Minibinder design against the RimO TRAM domain

Target, the TRAM domain of ribosomal protein uS12 methylthiotransferase RimO from Chloroflexus aurantiacus: QRWVGRTIKVLIEGNGTADDGSALSIGRSFRDAPEIDGQVFVWGNYPAGTMIPVQVTQATAYDLWGEALS

Starting minibinder, 93 residues: QPIMNEREVRAALPNLLVYINYAIDNPNPLPRSLDNLFKYLDAIEANSGELRVEPASLRRFQDAIRAVKGSDRKDLKAPLEVLREAAREVASQ

Folding the sequences together gives this model.
């Protein structure tokens, strides 16, 4: 998928949990992936309202998954 | 509804479970997250026949999806808990 490996800016809007209990942050792409209509799931807990760089690790039908860059 | 093969349906299950867990855990969920949950339910229900799983497990999963879709959006916790277990069951096979 063309987004995997790319770094995008993600606006964090809330938090969730993967089914194994791992913490997730839920956000949306800001400017970098306008055609992605779904959410970006980011491993870890980040405060709502923050803008963070995320390296995309997986793309699915509607959503992206990624890891925050430090 | 998108057309999805078996691999694509399976790949959507982790995402579905995130939306399910979010909706169970948040009494005032983001409207966009609920909209995306139901978008996933529509797509997966339309393609669930592609799953290569035990027929009883598939039937429970399909029934649980229909129960959530037939529920009031303000009263989703119980049907989502049933759906979560059915989704885990098919994902494990």
């Amino acid at each position: 998928q063309r987004w995997v490996g790319r770094t995008i800016k993600v606006l964090i809007e809330g938090n969730g949990t993967a089914d194994d209990g791992s913490a997730l942050s839920i956000g949306r792409s800001f400017r970098d992936a306008p055609e992605i209509d779904g959410q970006v799931f980011v491993w870890g807990n980040y405060p709502a309202g923050t803008m963070i760089p995320v390296q995309v690790t997986q793309a699915t039908a509607y959503d992206l998954w990624g890891e925050a860059l430090s | 509804q998108p057309i999805m093969n078996e691999r694509e349906v399976r790949a959507a299950l982790p995402n579905l479970l995130v939306y399910i867990n979010y909706a169970i855990d948040n009494p005032n969920p983001l409207p966009r997250s609920l909209d995306n949950l139901f978008k996933y339910l529509d797509a997966i229900e339309a393609n669930s026949g592609e799953l290569r799983v035990e027929p009883a497990s598939l039937r429970r999963f399909q029934d649980a999806i229909r129960a959530v879709k037939g529920s009031d959006r303000k009263d989703l916790k119980a049907p989502l808990e049933v759906l979560r277990e059915a989704a885990r069951e098919v994902a494990s096979q």

The target site has a hydrophobic patch on its strands (Leu24, Ile26, Phe41, Trp65), a charged pair also on strands (Glu13, Arg28), and loops carrying Asp19, Asp37, Gln39, Thr60, Tyr62 and Asp63. All structures and outcomes here reflect how a prediction model sees the interface, and none is a laboratory measurement.

At the start, binder helix 1 covers the patch with Asn15, Val18, Tyr19 and Tyr22. Helix 2 contributes Arg32, Ser33, Lys39 and Tyr40, and Arg88 on helix 4 pairs with target Asp19. Each trial is compared with the parent sequence, the best design up to that point.

1. Y19R is predicted to be damaging. In the parent sequence, Tyr19 on helix 1 rests against target Gln39 and Phe41 and hydrogen-bonds to Asp63. Arginine could in principle pair with that aspartate, but the model cannot place this variant reliably, so its contacts are unknown.

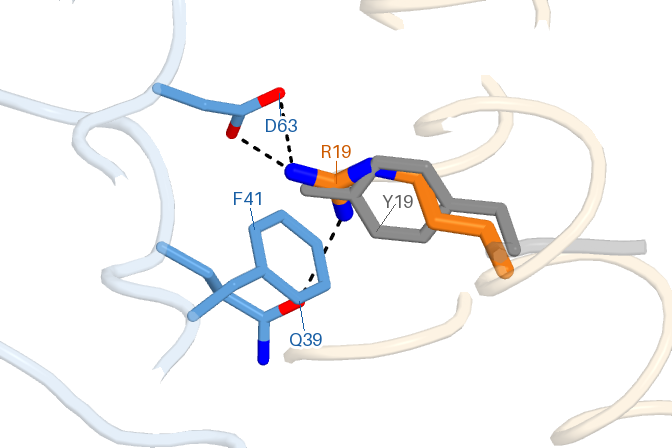
Y19R beside target Gln39, Phe41 and Asp63, with the old side chain gray, the new one orange and the target residues blue. Dashes in these pictures mark polar contacts in a single prediction; some don't hold up in repeat predictions, and the text doesn't count them.

2. With Y19R+A43V, predicted binding is reduced. Binder Ala43, on helix 2, only grazes target Tyr62, and enlarging it to valine does not rescue the arginine variant. The binding geometry is again uncertain.

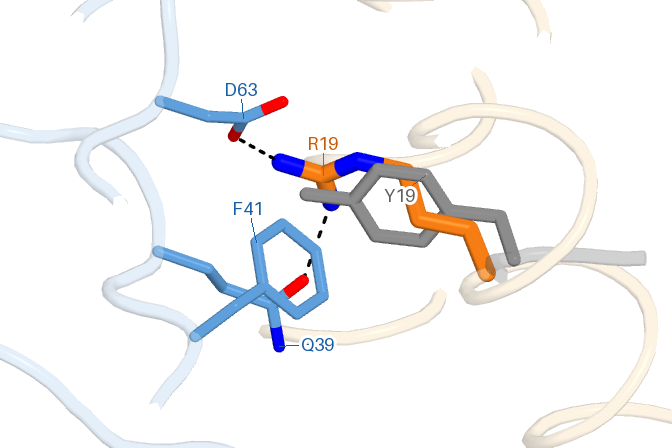
Y19R with target Gln39, Phe41 and Asp63.

3. Y22V is predicted to be tolerated, but brings no gain and is not kept. Valine meets target Ile26 as the tyrosine does, which suggests that this helix 1 contact does not need an aromatic ring. Binder Val18 gains contact with target Ala18, while binder Asn15 loses target Phe41 and Thr60.

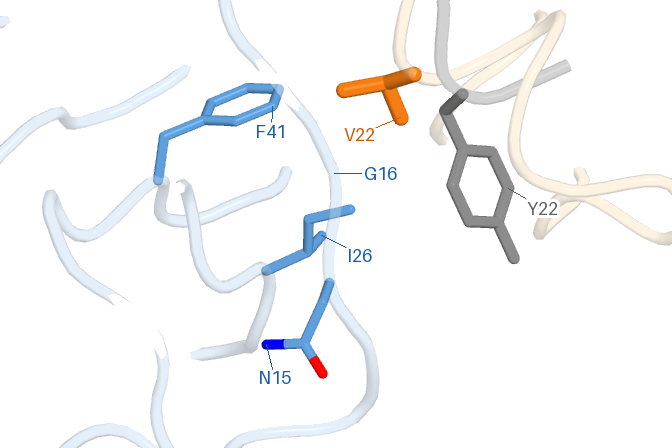
Y22V among target Asn15, Gly16, Ile26 and Phe41.

4. A12S+N15S is computed to be favorable, and both changes enter the parent sequence. On helix 1, Ser12 brushes target Ala61, where alanine has no steady partner. Binder Asn15 hydrogen-bonds to target Thr60, Asp63 and Trp65, whereas Ser15 keeps only the bond to Trp65. The contacts do not explain the gain, and neither change is tested alone.

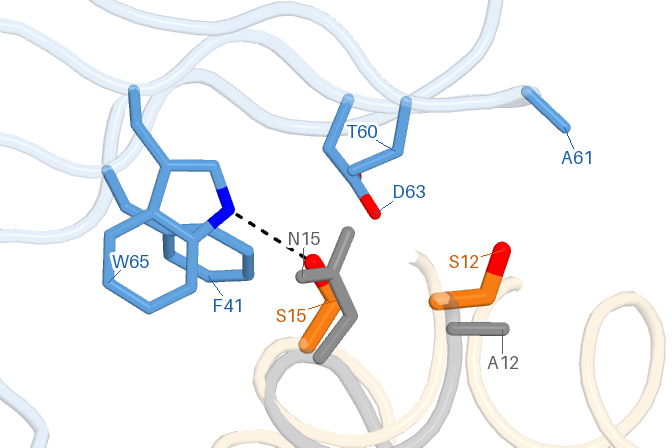
N15S and A12S with target Phe41, Thr60, Ala61, Asp63 and Trp65.

5. S33L greatly improves predicted binding and is carried forward. Ser33 on helix 2 hydrogen-bonds to target Gln39, while leucine lies against both Gln39 and Ile26. Covering more of the hydrophobic patch is probably worth more than a polar bond that water can replace. Binder Arg32 also gains a hydrogen bond to the backbone of target Asp37, and binder Asn21 switches from target Asp19 to the backbone of Thr17.

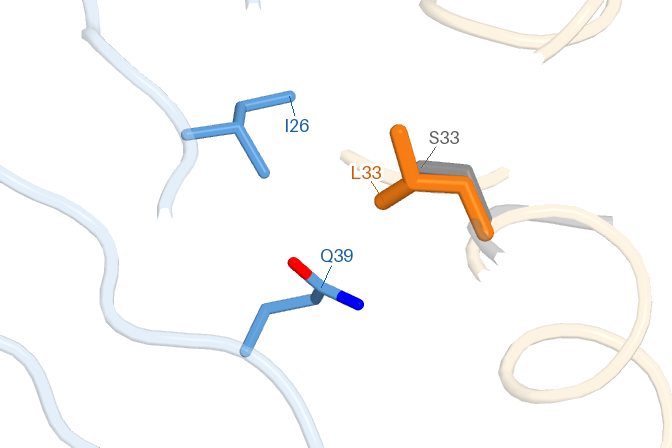
S33L next to target Ile26 and Gln39.

6. The predicted effect of Y19F+N21H is negative. Binder Phe19 still touches target Gln39 and Phe41 but has no hydroxyl to offer Asp63. Further along helix 1, His21 bonds to target Asp19 in place of the Thr17 backbone, and binder Arg32 loses its hydrogen bonds to the target loop from Asp37 to Gln39. The lost polar contacts may be the cause, though either change could be responsible.

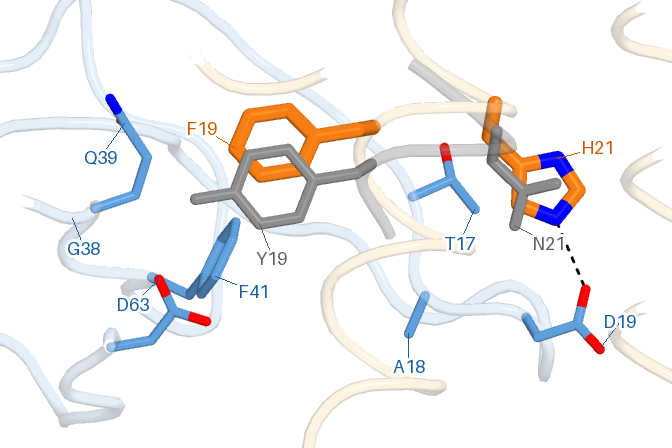
Y19F and N21H with target Thr17, Asp19, Gln39, Phe41 and Asp63.

7. L30K+R32I+N36D is much less likely to bind, by the model. Arg32 on helix 2 forms a salt bridge with target Glu13 and hydrogen-bonds to Gln39 and the backbone of Asp37 and Gly38. Isoleucine keeps only a contact with target Arg28. Binder Asp36 gains a salt bridge to that arginine, and Lys30, in a binder loop, bonds to the backbone of target Glu13, apparently without compensating. Binder Tyr19 also loses target Asp63, and binder Leu33 loses target Ile26.

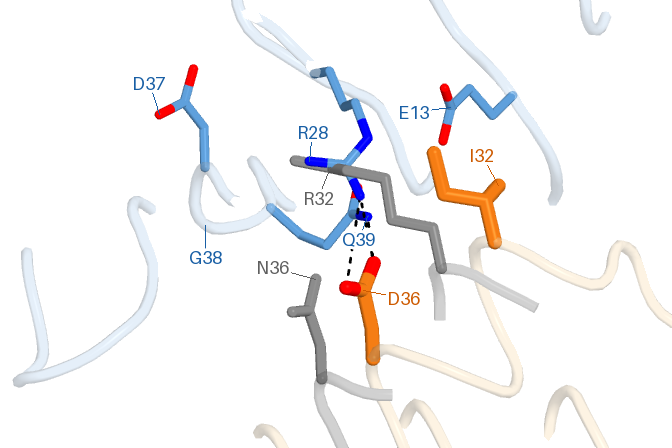
R32I and N36D with target Glu13, Arg28, Asp37, Gly38 and Gln39.

8. S15L+Y22M+R32T is computed to be strongly unfavorable. Leucine cannot reproduce the side-chain hydrogen bond from binder Ser15 to target Trp65, methionine replaces the ring lying on target Ile26, and threonine has no charge to pair with target Glu13. The model finds no dependable placement, so these are only possible causes.

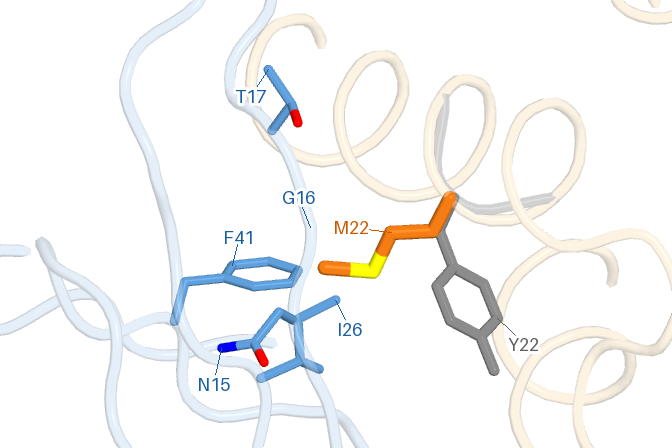
Y22M laid onto the earlier design's pose, with target Asn15, Gly16, Thr17, Ile26 and Phe41.

9. With P14Y+R32Q+R88K, predicted binding is sharply reduced. Binder Gln32 only skims target Gln39, and binder Lys88 scarcely reaches target Asp19, so the salt bridges to Glu13 and Asp19 are both gone. Tyr14 on helix 1 is as marginal at target Trp65 as the proline it replaces. Losing the charge pairs is a likely cause, though the changes cannot be separated.

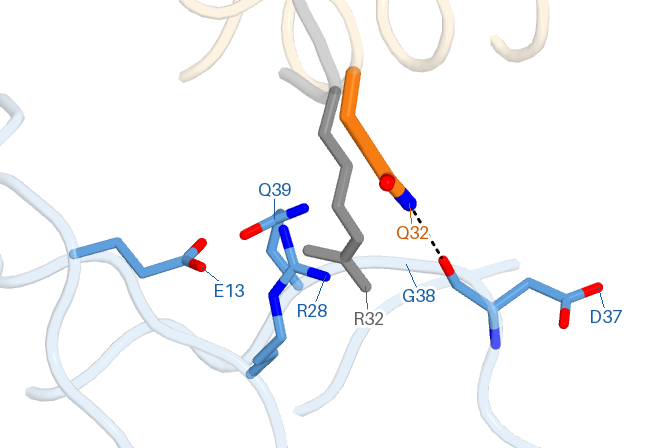
R32Q with target Glu13, Arg28, Asp37, Gly38 and Gln39.

10. P2W+Y19H is predicted to be highly damaging. In the binder's N-terminal loop, Trp2 touches target Tyr62 just as proline does. Binder His19 loses target Asp63 and makes only faint contact with Gln39 and Phe41, suggesting that it is too short to span them. Binder Arg32 also loses its bonds to the target backbone.

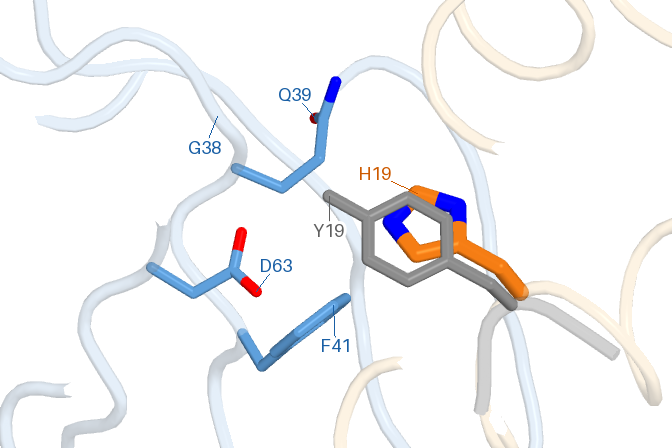
Y19H with target Gly38, Gln39, Phe41 and Asp63.

11. Y40F leaves predicted binding essentially unchanged, and the parent sequence stays as it is. The ring on helix 2 still lies against target Tyr62, while the hydrogen bonds to Thr60 and Asp63 disappear. The hydroxyl therefore seems dispensable here.

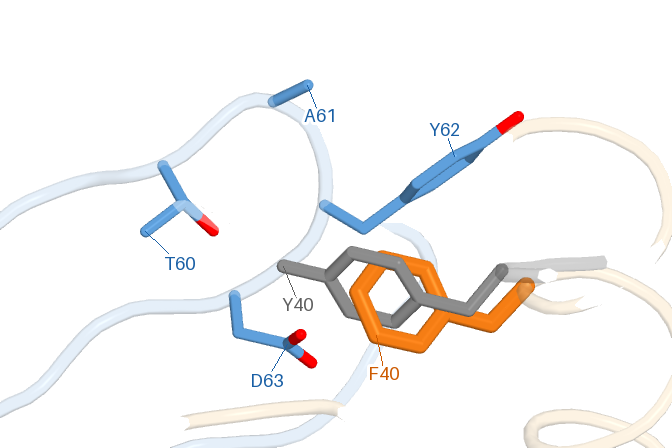
Y40F beside target Thr60, Ala61, Tyr62 and Asp63.

12. A11M+Y22E+Y40K has a negative predicted effect. Met11 on helix 1 gains contact with target Gln58, and binder Lys40 forms a salt bridge with target Asp63 but gives up Tyr62. Binder Glu22 puts a charge against the hydrophobic target Ile26, which binder Leu33 no longer touches. Poorer nonpolar packing may outweigh the new charge pair.

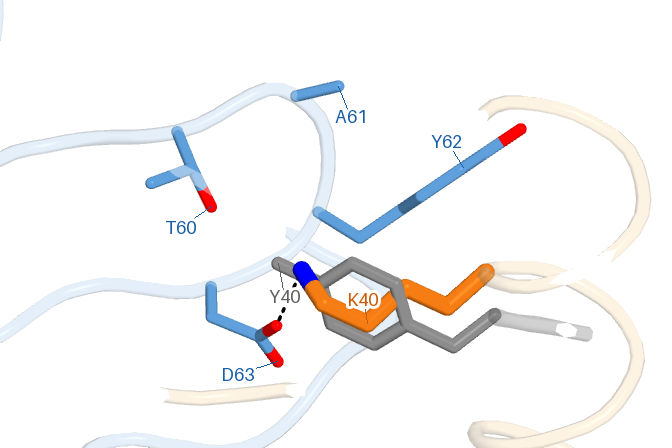
Y40K beside target Thr60, Ala61, Tyr62 and Asp63.

13. P2I+L30K makes the design less likely to bind, by the model. Both positions lie in binder loops. Ile2 retains the contact with target Tyr62, and Lys30 trades leucine's packing against target Glu13 for a hydrogen bond to its backbone. Binder Tyr40 stops packing against target Asp63. These small shifts give no clear explanation.

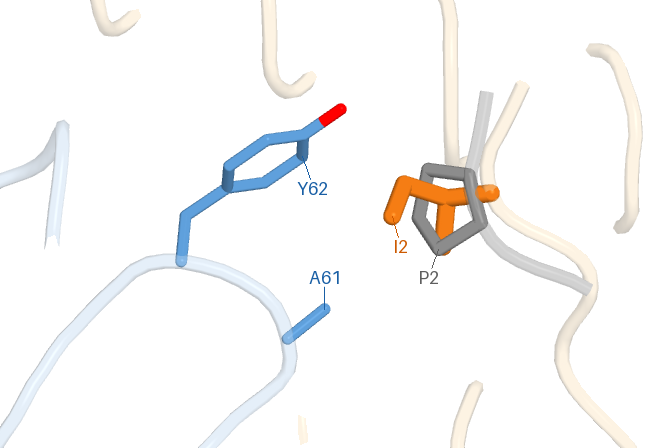
P2I near target Ala61 and Tyr62.

14. A11S+N36D is computed to be very unfavorable. Binder position 11 stays at the fringe of the interface, near target Thr60. On helix 2, Asn36 lightly touches the target loop from Asp37 to Gln39, whereas Asp36 hydrogen-bonds to Gln39, and binder Arg32 loses its bonds to that loop's backbone. The new carboxylate may be repelled by target Asp37 or may divert the arginine. Repulsion would also fit trial 7, but N36D is not isolated in either.

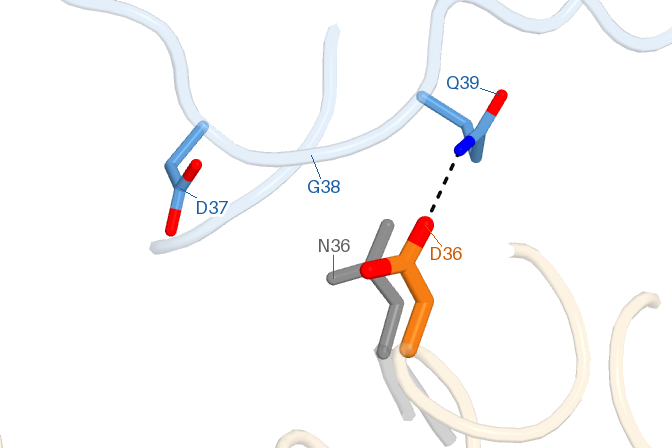
N36D with target Asp37, Gly38 and Gln39.

15. For S15R+Y22N+L30K, the predicted effect is strongly negative. Binder Arg15 bonds to target Gln58 and lies along Thr60 and Trp65, replacing serine's hydrogen bond to Trp65. Binder Asn22 leaves target Ile26 for the backbone of target Asn15. Binder Lys30 stays against target Glu13, but binder Arg32 loses its salt bridge there. The losses at Ile26 and Glu13 plausibly both contribute.

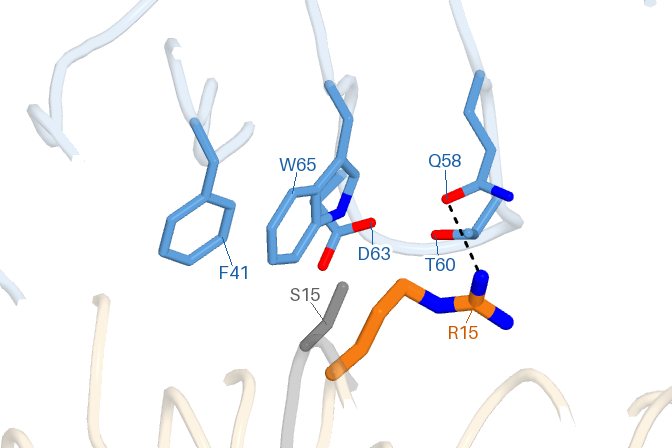
S15R with target Phe41, Gln58, Thr60, Asp63 and Trp65.

16. L17F+Y19R+Y40F is predicted to be advantageous, and all three changes are kept. Binder Arg19 lies against target Phe41 and forms a salt bridge with Asp63. Phe17 on helix 1 retains leucine's contact with target Asp19, and binder Phe40 stays on target Tyr62. Binder Met4 gains target Ala61, and binder Ser15 exchanges its hydrogen bond to target Trp65 for packing against Phe41 and Trp65. Y19R is unfavorable in trials 1 and 2, so its value appears to depend on its surroundings. Removing the Tyr40 hydroxyl may free target Asp63 for the arginine, but L17F and the changes from trials 4 and 5 could also account for the difference.

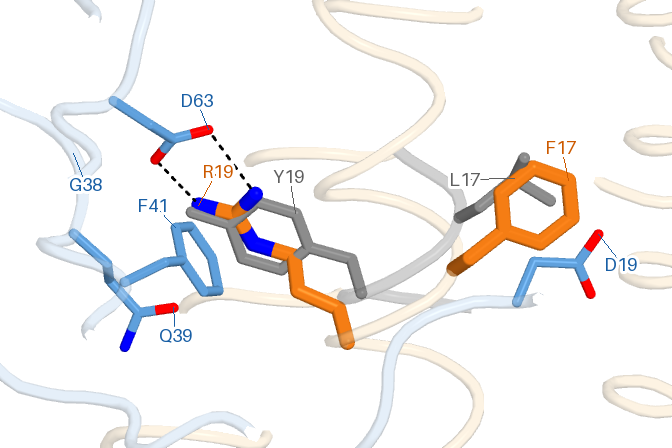
Y19R and L17F with target Asp19, Gly38, Gln39, Phe41 and Asp63.

The best design overall comes from trial 16 and carries A12S+N15S+L17F+Y19R+S33L+Y40F. Its predicted binding is greatly improved over the start, and its interface is modelled with confidence.

Final sequence: QPIMNEREVRASLPSLFVRINYAIDNPNPLPRLLDNLFKFLDAIEANSGELRVEPASLRRFQDAIRAVKGSDRKDLKAPLEVLREAAREVASQ

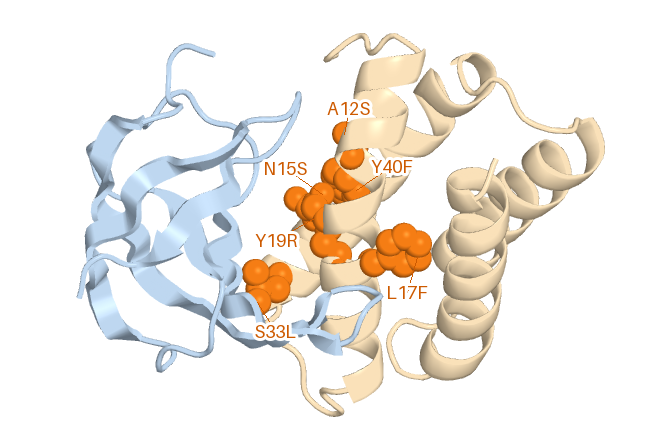
The whole final complex, with the target pale blue, the binder pale orange and the side chains that differ from the start as orange spheres.

The predictions favor a binder that covers the target's strand patch with nonpolar side chains. Binder Val18 lies on target Leu24, Ile26 and Phe41, and either tyrosine or valine serves at binder position 22. Leucine at position 33 is the clearest single gain. It first meets target Ile26 and Gln39, although the final model places it against Glu13. Binder position 40 suits an aromatic ring against target Tyr62, with or without a hydroxyl. Serine is retained at positions 12 and 15, while bulky residues at 15 appear only in unfavorable combinations.

Around that patch, the predictions favor positive partners for the target's acids: binder Arg32 for Glu13, binder Lys39 for Asp37 and binder Arg88 for Asp19. Binder position 19 does best with a side chain that reaches both target Phe41 and Asp63, either tyrosine or, in the final setting, arginine. Changes to avoid are replacing Arg32, shortening residue 19, and introducing aspartate at 36, lysine at 30, or glutamate or asparagine at 22. These cautions all rest on combined changes, so the cost of each alone is uncertain.